# Tuning an antibody against a CVNH domain-containing protein

The target is a CVNH domain-containing protein from Rhodobacterales: MFRLSFALLALLSFPALADVWTFNTPSGNIECSVGEGFDGSDIICSIFKRSGPSSVPQMAGCPLNRGIKVEMLHHGYVSMTCLAAGERGYGGQSVAEYGVTGNFSGITCHSSTKGLDCRNQDGHGFFLSRAVQNAW

The starting antibody Fv, with heavy (HC) and light (LC) chains each numbered sequentially: VH: EVQLVESGGGVVQPGGSLRLSCAVSGFTFSDSSMHWVRQAPGKGLDWVSLIYGGGGTTYYADSVKGRFTISRDSSKNSLYLQMNSLRTEDTALYYCAKFSVFGREDEEYSKDIWGQGTMVTVSS VL: DIQMTQSPSSLSASVGDRVTITCRASQSIYSELNWYQQKPGKAPKLLIYVASNLASGVPSRFSGSGSGTDFTLTISSLQPEDFATYYCQQRYSKTSTFGPGTKVDIK

Backbone model:
Amino acid sequence: MFRLSFALLALLSFPALADVWTFNTPSGNIECSVGEGFDGSDIICSIFKRSGPSSVPQMAGCPLNRGIKVEMLHHGYVSMTCLAAGERGYGGQSVAEYGVTGNFSGITCHSSTKGLDCRNQDGHGFFLSRAVQNAW
Amino acid sequence: EVQLVESGGGVVQPGGSLRLSCAVSGFTFSDSSMHWVRQAPGKGLDWVSLIYGGGGTTYYADSVKGRFTISRDSSKNSLYLQMNSLRTEDTALYYCAKFSVFGREDEEYSKDIWGQGTMVTVSS
Amino acid sequence: DIQMTQSPSSLSASVGDRVTITCRASQSIYSELNWYQQKPGKAPKLLIYVASNLASGVPSRFSGSGSGTDFTLTISSLQPEDFATYYCQQRYSKTSTFGPGTKVDIK
Repeated sequence: MFRLSFALLALLSFPALADVWTFNTPSGNIECSVGEGFDGSDIICSIFKRSGPSSVPQMAGCPLNRGIKVEMLHHGYVSMTCLAAGERGYGGQSVAEYGVTGNFSGITCHSSTKGLDCRNQDGHGFFLSRAVQNAW
Repeated sequence: EVQLVESGGGVVQPGGSLRLSCAVSGFTFSDSSMHWVRQAPGKGLDWVSLIYGGGGTTYYADSVKGRFTISRDSSKNSLYLQMNSLRTEDTALYYCAKFSVFGREDEEYSKDIWGQGTMVTVSS
Repeated sequence: DIQMTQSPSSLSASVGDRVTITCRASQSIYSELNWYQQKPGKAPKLLIYVASNLASGVPSRFSGSGSGTDFTLTISSLQPEDFATYYCQQRYSKTSTFGPGTKVDIK
């Protein structure tokens, strides 16, 4: 005799396993989304207007009139991709004002007049500004 | 102490214009994103407009696009709302506000700052 | 613009009651939902940010939950100072919107 149990999972209130945070730098040129779960975080940031090239070799083919999307987990290496024309970011109305540091379960971001600096637990990170887009 | 003080409200006929001001003190105004929010008497909150710090990019609610202009003058620590082609449904108490939220461990930025509002009445 | 609805529009409750207010967005806003309290003649006060996080100085009897399109504000044991109107707000879009409000009267 076989029994299926179903539907009770859909009726139970569970704590959210992931929160989504969005924030922008003060000018709105960098938009970020952080997924924060009990076992760590991920971050996606997009920079839209650039005046200088990225130092990341994979971005050598990304023209200056295109933005860059950056992805990073709380562990591991940073990934960069060239934004498609018209690709939108993830930010809403929240702003990371200059001089503040946000902590997101293994990811730390600092907003300053120089740019946005984010690091993970492995010491990998990225720095985004109009002039420079670095990762390490 | 952080303060936001609105002024410039008054009574105006439909089709008229008003310019609201918000005097800002107690924080670095030029870097801050600022908002206008309105509330008609006995009604709910109605978000009006946003201006970013730095570059000054602006956004508007659909109901005010093309009629209202948000601006700032950092030398005077002042936020403005130029309201043109006013309608009776624009009658409201107008607040200026600063919204900031960034990360769990920087919870000091989980606090909004609101002014007391300035009343705009649009009637014949 | 993203439309927000709230239920109920008003309620009456006694001191000590558990109060639940719901908010619905016309599309997913993930967790980018705030709750505000407004007392007559006062500016709104932030209670909850990013769906479930208590703002500074807000009593622990307030809590928020939900994600996507459906959100709940709960007051676990209503106090006399909780007479107010409560608004939800989405901050997911550049063009923020508020819900229509829920008025809480104490009997």

Every structure and binding outcome here is a computed prediction, with no measurement behind it.

## 1. HC Ser33

Does arginine in place of HC Ser33 improve binding to the target?

Prediction: No, it makes binding far worse. This CDR-H1 serine only grazes target Pro26 and Val95, and with arginine the complex cannot be modelled reliably. There may be too little room for a long, charged side chain.

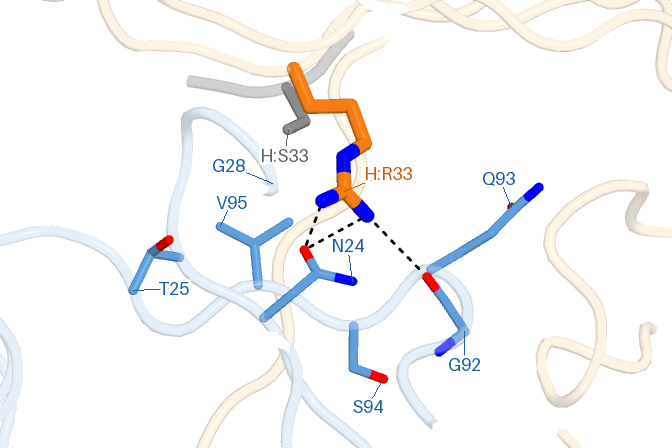
Arginine (orange) in place of HC Ser33 (gray), with target residues in blue, including Asn24, Gln93 and Val95. In every panel, a dashed line is a polar contact in that particular model; the text goes by what most predictions agree on, which may be fewer bonds.

## 2. HC Ser32 and Ser100

How would alanine in place of HC Ser32 and phenylalanine in place of HC Ser100 change engagement with the target?

Prediction: They weaken it. Position 32 stays marginal, while position 100 in CDR-H3 trades a hydrogen bond to target Glu97 for packing against it. A nonpolar ring may suit that carboxylate poorly, though either mutation could be responsible.

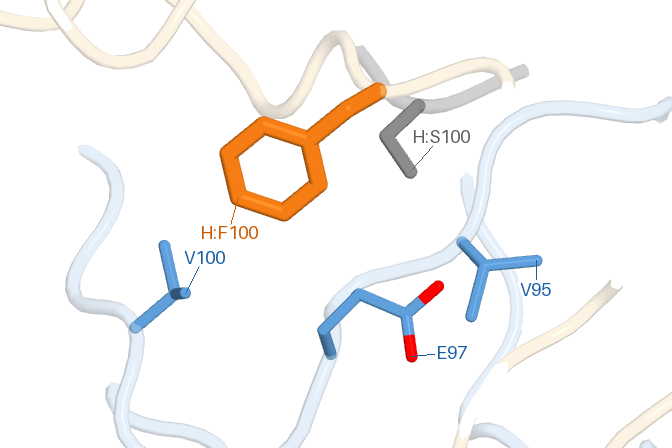
Phenylalanine in place of HC Ser100, with target Val95, Glu97 and Val100.

## 3. HC Leu50 and Ser100

How does a variant with phenylalanine in place of HC Leu50 and aspartate in place of HC Ser100 fare against the working design?

Prediction: About equally, so neither mutation is kept. The CDR-H2 phenylalanine only brushes target Gln93 and Val95. The aspartate puts a like charge beside target Glu97, a cost that new contacts elsewhere may offset.

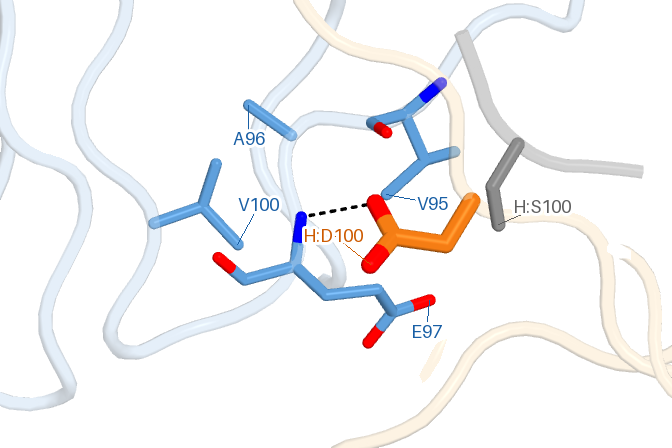
Aspartate in place of HC Ser100, with target Val95, Ala96 and Glu97.

## 4. HC Leu50 and LC Ser96

Do arginine in place of HC Leu50 and valine in place of LC Ser96 improve binding?

Prediction: No, they make it far worse. Both original residues lie by target Gln93, and the variant yields no trustworthy binding arrangement. Crowding around that glutamine is one possible cause.

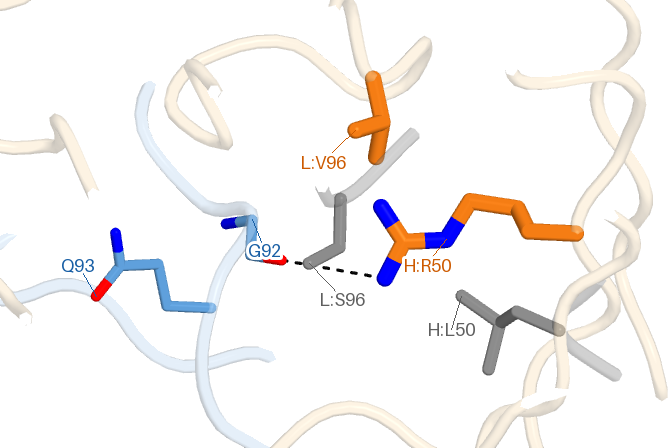
Arginine in place of HC Leu50 and valine in place of LC Ser96, with target Gly92 and Gln93.

## 5. HC Tyr52 and Glu108

How would phenylalanine in place of HC Tyr52 and glutamine in place of HC Glu108 change engagement?

Prediction: They strengthen it, and both enter the working design. Without its hydroxyl, the CDR-H2 ring loses hydrogen bonds to target Asn24 and the Gly92 backbone, but now rests against Asn24 and Val95 as well as Ser27 and Gly28. This patch may prefer nonpolar packing. Position 108 makes no lasting contact either way, although removing its charge could also matter.

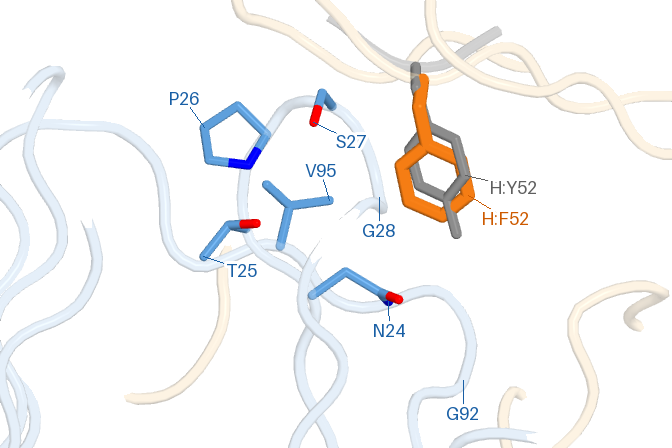
Phenylalanine in place of HC Tyr52, with target Asn24, Ser27, Gly28, Gly92 and Val95.

## 6. HC Glu105 and LC Arg91

How does the design fare with asparagine in place of HC Glu105 and proline in place of LC Arg91?

Prediction: It fares better, and both mutations are kept. In CDR-L3, proline gives up arginine's packing against target Gln93 but preserves their backbone hydrogen bond. Position 105 has no stable contact immediately before or after, while LC Ser31 gains a hydrogen bond to target Asp19. Proline may steady its loop, but its contribution is not isolated.

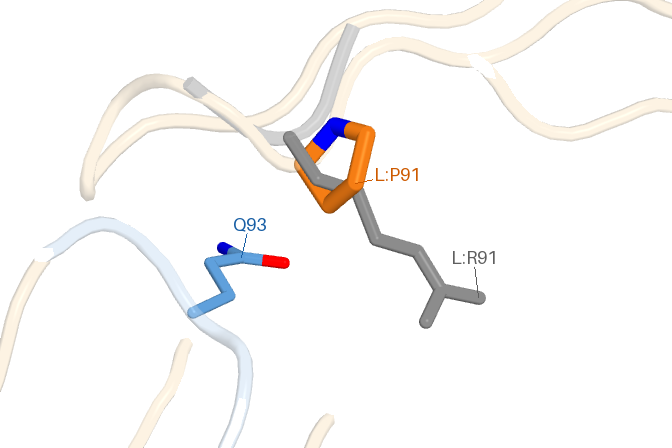
Proline in place of LC Arg91, with target Gln93.

## 7. HC Tyr109

Does phenylalanine in place of HC Tyr109 improve binding?

Prediction: No, it's roughly neutral, and tyrosine stays. The CDR-H3 ring still meets target Val100 and adds Glu97, while contacts around target Trp21 reshuffle. The hydroxyl appears to contribute little.

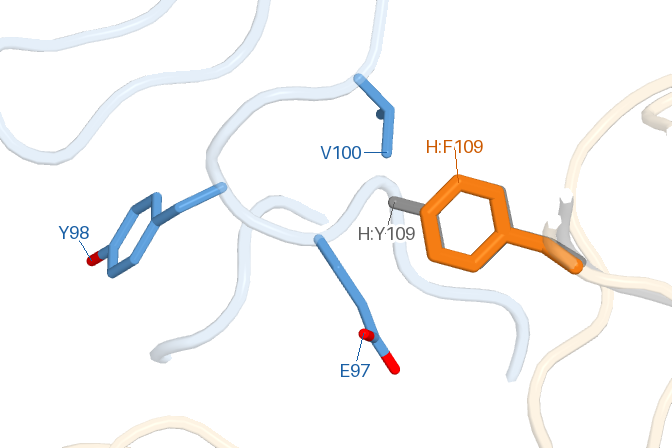
Phenylalanine in place of HC Tyr109, with target Glu97, Tyr98 and Val100.

## 8. HC Asp31 and Phe52

How would serine in place of HC Asp31 and tyrosine in place of HC Phe52 change engagement?

Prediction: They weaken it. Position 31 in CDR-H1 still leans on target Tyr98. Tyrosine recovers its two hydrogen bonds but loses packing against target Asn24 and Val95. Together with variant 5, this suggests a preference for phenylalanine, though both comparisons include a second mutation.

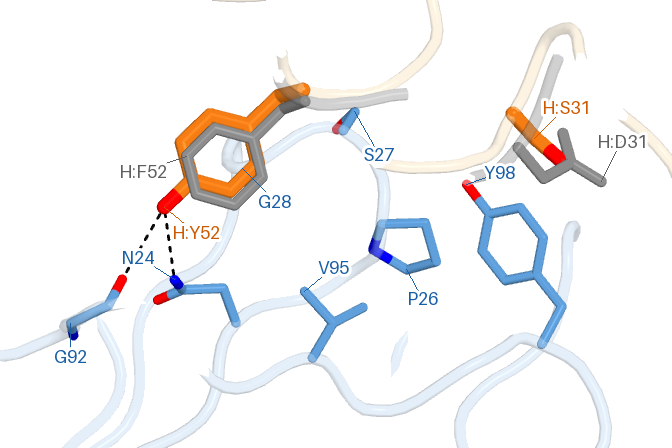
Tyrosine in place of HC Phe52 and serine in place of HC Asp31, with target Asn24, Gly92, Val95 and Tyr98.

## 9. HC Phe102

How does isoleucine in place of HC Phe102 compare with the working design?

Prediction: It fares about equally and is not adopted. The CDR-H3 phenylalanine nestles among target Phe23, Ala96, Val100, Gly102 and Phe104, whereas isoleucine merely skims Ser94 and Val95. The contacts do not explain why losing so much packing costs so little.

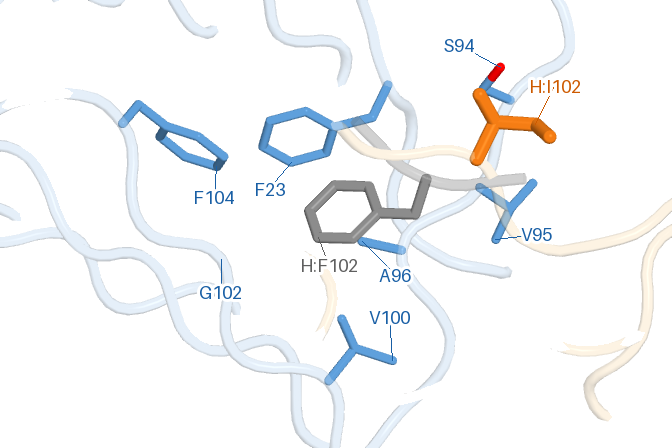
Isoleucine in place of HC Phe102, with target Phe23, Ser94, Val95, Val100 and Phe104.

## 10. LC Tyr92

Does tryptophan in place of LC Tyr92 improve binding?

Prediction: No, it's roughly neutral, so the working design stands. This CDR-L3 position exchanges a hydrogen bond to the target's Met1 backbone for packing against Val20 and Thr22, while LC Glu32 loses its own packing on that threonine. Gains and losses plausibly cancel.

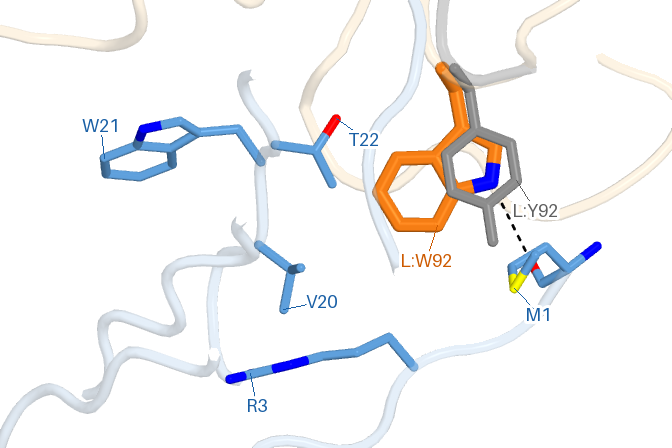
Tryptophan in place of LC Tyr92, with target Met1, Val20 and Thr22.

## 11. HC Tyr109

How would serine in place of HC Tyr109 change engagement?

Prediction: It strengthens engagement and is carried forward. Serine abandons the contact with target Val100, but neighboring HC Gln108 now hydrogen-bonds to the target backbone at Val95 and Glu97, and HC Phe102 reaches target Trp21. Since phenylalanine here is neutral, removing the ring may be what lets CDR-H3 settle differently.

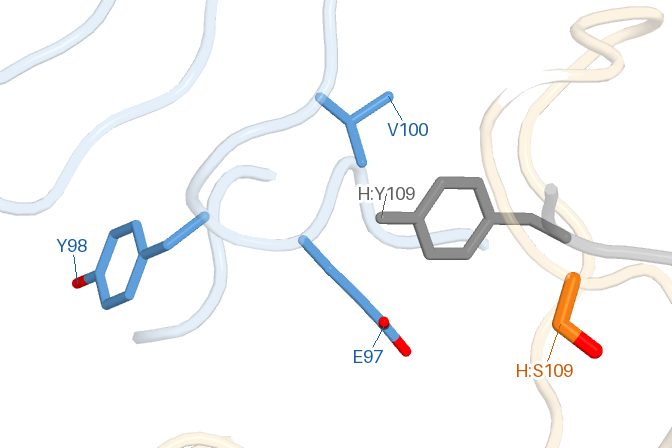
Serine in place of HC Tyr109, with target Glu97, Tyr98 and Val100.

## 12. HC Gly103 and LC Ser96

How does the design fare with isoleucine in place of HC Gly103 and threonine in place of LC Ser96?

Prediction: It fares worse. Both add packing, isoleucine against target Trp21 and threonine against target Gln93. However, HC Arg104 loses its salt bridge to target Asp19, HC Phe102 leaves target Trp21, and LC Tyr92 loses its bond to target Met1. The added bulk seems to displace more useful interactions.

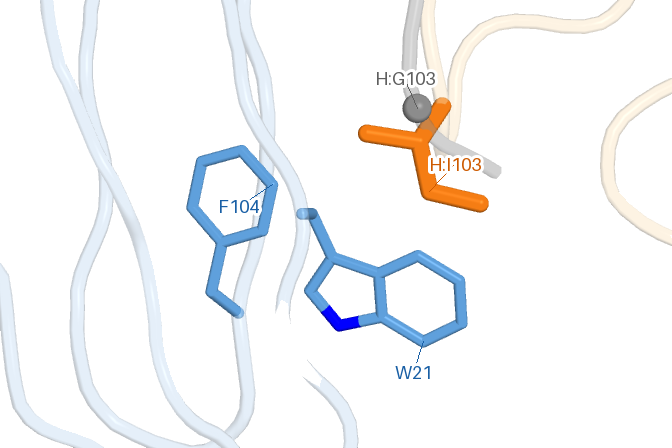
Isoleucine in place of HC Gly103, with target Trp21 and Phe104.

## 13. HC Ser100 and LC Ser31

Do leucine in place of HC Ser100 and alanine in place of LC Ser31 improve binding?

Prediction: No, they make it far worse. Alanine lacks the hydroxyl that links this CDR-L1 position to target Asp19, and leucine finds no steady partner. HC Gln108 also loses its bonds to the target backbone. These polar losses probably matter, but cannot be pinned on one mutation.

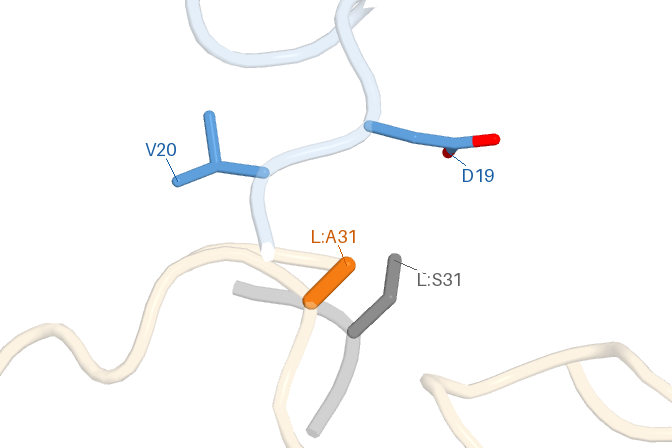
Alanine in place of LC Ser31, with target Asp19 and Val20.

## 14. HC Asp31 and LC Lys94

How would methionine in place of HC Asp31 and asparagine in place of LC Lys94 change engagement?

Prediction: They weaken it greatly. Methionine maintains contact with target Tyr98. In CDR-L3, the shorter, neutral asparagine keeps a backbone bond to target Gln93 but loses lysine's salt bridge to target Glu31 and its contacts with Gly91 and Gly92. Losing lysine is the likelier cause, though it is not tested alone.

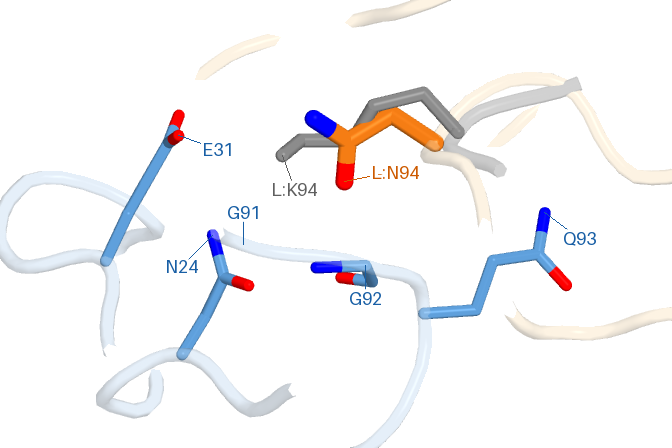
Asparagine in place of LC Lys94, with target Glu31, Gly91, Gly92 and Gln93.

## 15. HC Gly53 and LC Tyr30

How does a variant with asparagine in place of HC Gly53 and leucine in place of LC Tyr30 fare?

Prediction: Worse than the working design. Asparagine retains the backbone hydrogen bond to target Pro26 and adds packing there. In CDR-L1, leucine still touches target Val20 but loses Phe2 and the hydrogen bond to the Arg3 backbone, which may account for the decline.

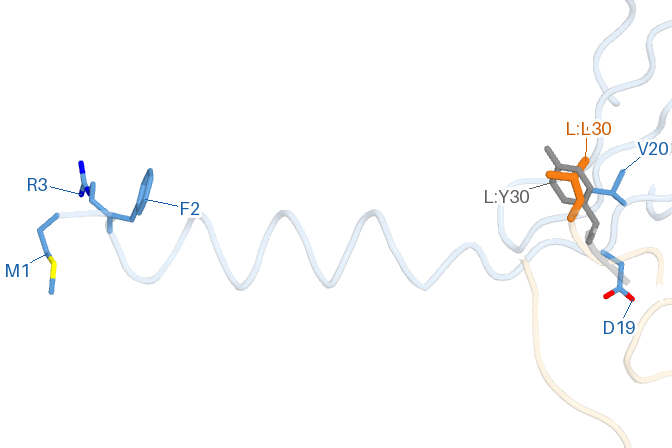
Leucine in place of LC Tyr30, with target Phe2, Arg3 and Val20.

## 16. LC Tyr30

Does aspartate in place of LC Tyr30 improve binding?

Prediction: No, it makes binding worse. Like leucine, aspartate holds on to target Val20 but lets go of Phe2 and Arg3. This mutation comes alone, strengthening the inference that tyrosine's ring and reach suit the target's N-terminal segment.

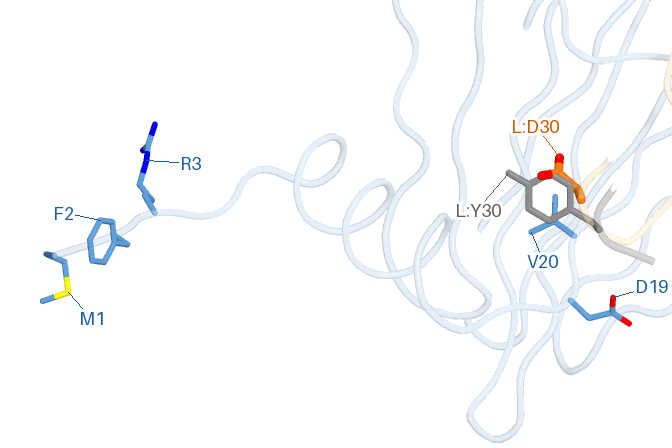
Aspartate in place of LC Tyr30, with target Phe2, Arg3 and Val20.

## The final design

Variant 11 is the best overall, with a confidently modelled interface and far better predicted binding than the start. It carries HC Phe52, Asn105, Gln108 and Ser109, plus LC Pro91.

Its sequence: VH: EVQLVESGGGVVQPGGSLRLSCAVSGFTFSDSSMHWVRQAPGKGLDWVSLIFGGGGTTYYADSVKGRFTISRDSSKNSLYLQMNSLRTEDTALYYCAKFSVFGRNDEQSSKDIWGQGTMVTVSS VL: DIQMTQSPSSLSASVGDRVTITCRASQSIYSELNWYQQKPGKAPKLLIYVASNLASGVPSRFSGSGSGTDFTLTISSLQPEDFATYYCQQPYSKTSTFGPGTKVDIK

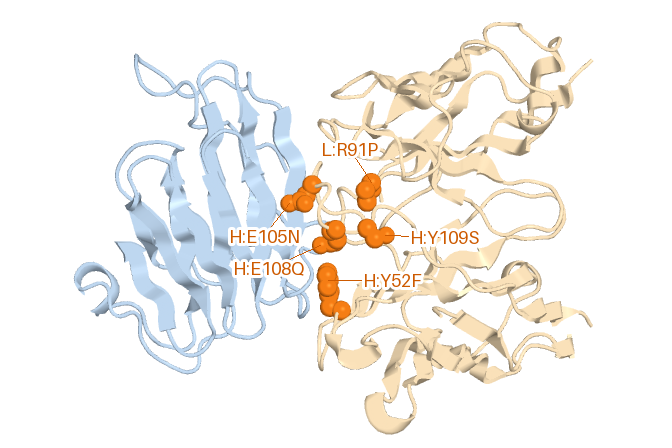
The whole final complex, with the target pale blue, the binder pale orange and side chains that differ from the start as orange spheres.

## What this target wants

On the light chain, the predictions favor tyrosine at LC 30 against target Phe2, Arg3 and Val20. Paired mutations also point to a small hydrogen-bond donor at LC 31 for target Asp19 and a long, positive side chain at LC 94 for target Glu31. LC 91 holds target Gln93 through its backbone, so proline serves.

On the heavy chain, they favor a small residue such as serine at HC 109, which appears to let HC Gln108 reach the target backbone, and probably phenylalanine over tyrosine at HC 52. Salt bridges join HC Lys98 to target Glu97 and HC Arg104 to target Asp19 and Glu36, though neither position is varied. HC Phe102 covers a broad hydrophobic patch, yet isoleucine does about as well.

The predictions disfavor arginine at HC 33 and shorter replacements for LC Tyr30. With less certainty, because the mutations come in pairs, they also argue against arginine at HC 50, large nonpolar residues at HC 100, and added bulk at HC 103 or LC 96.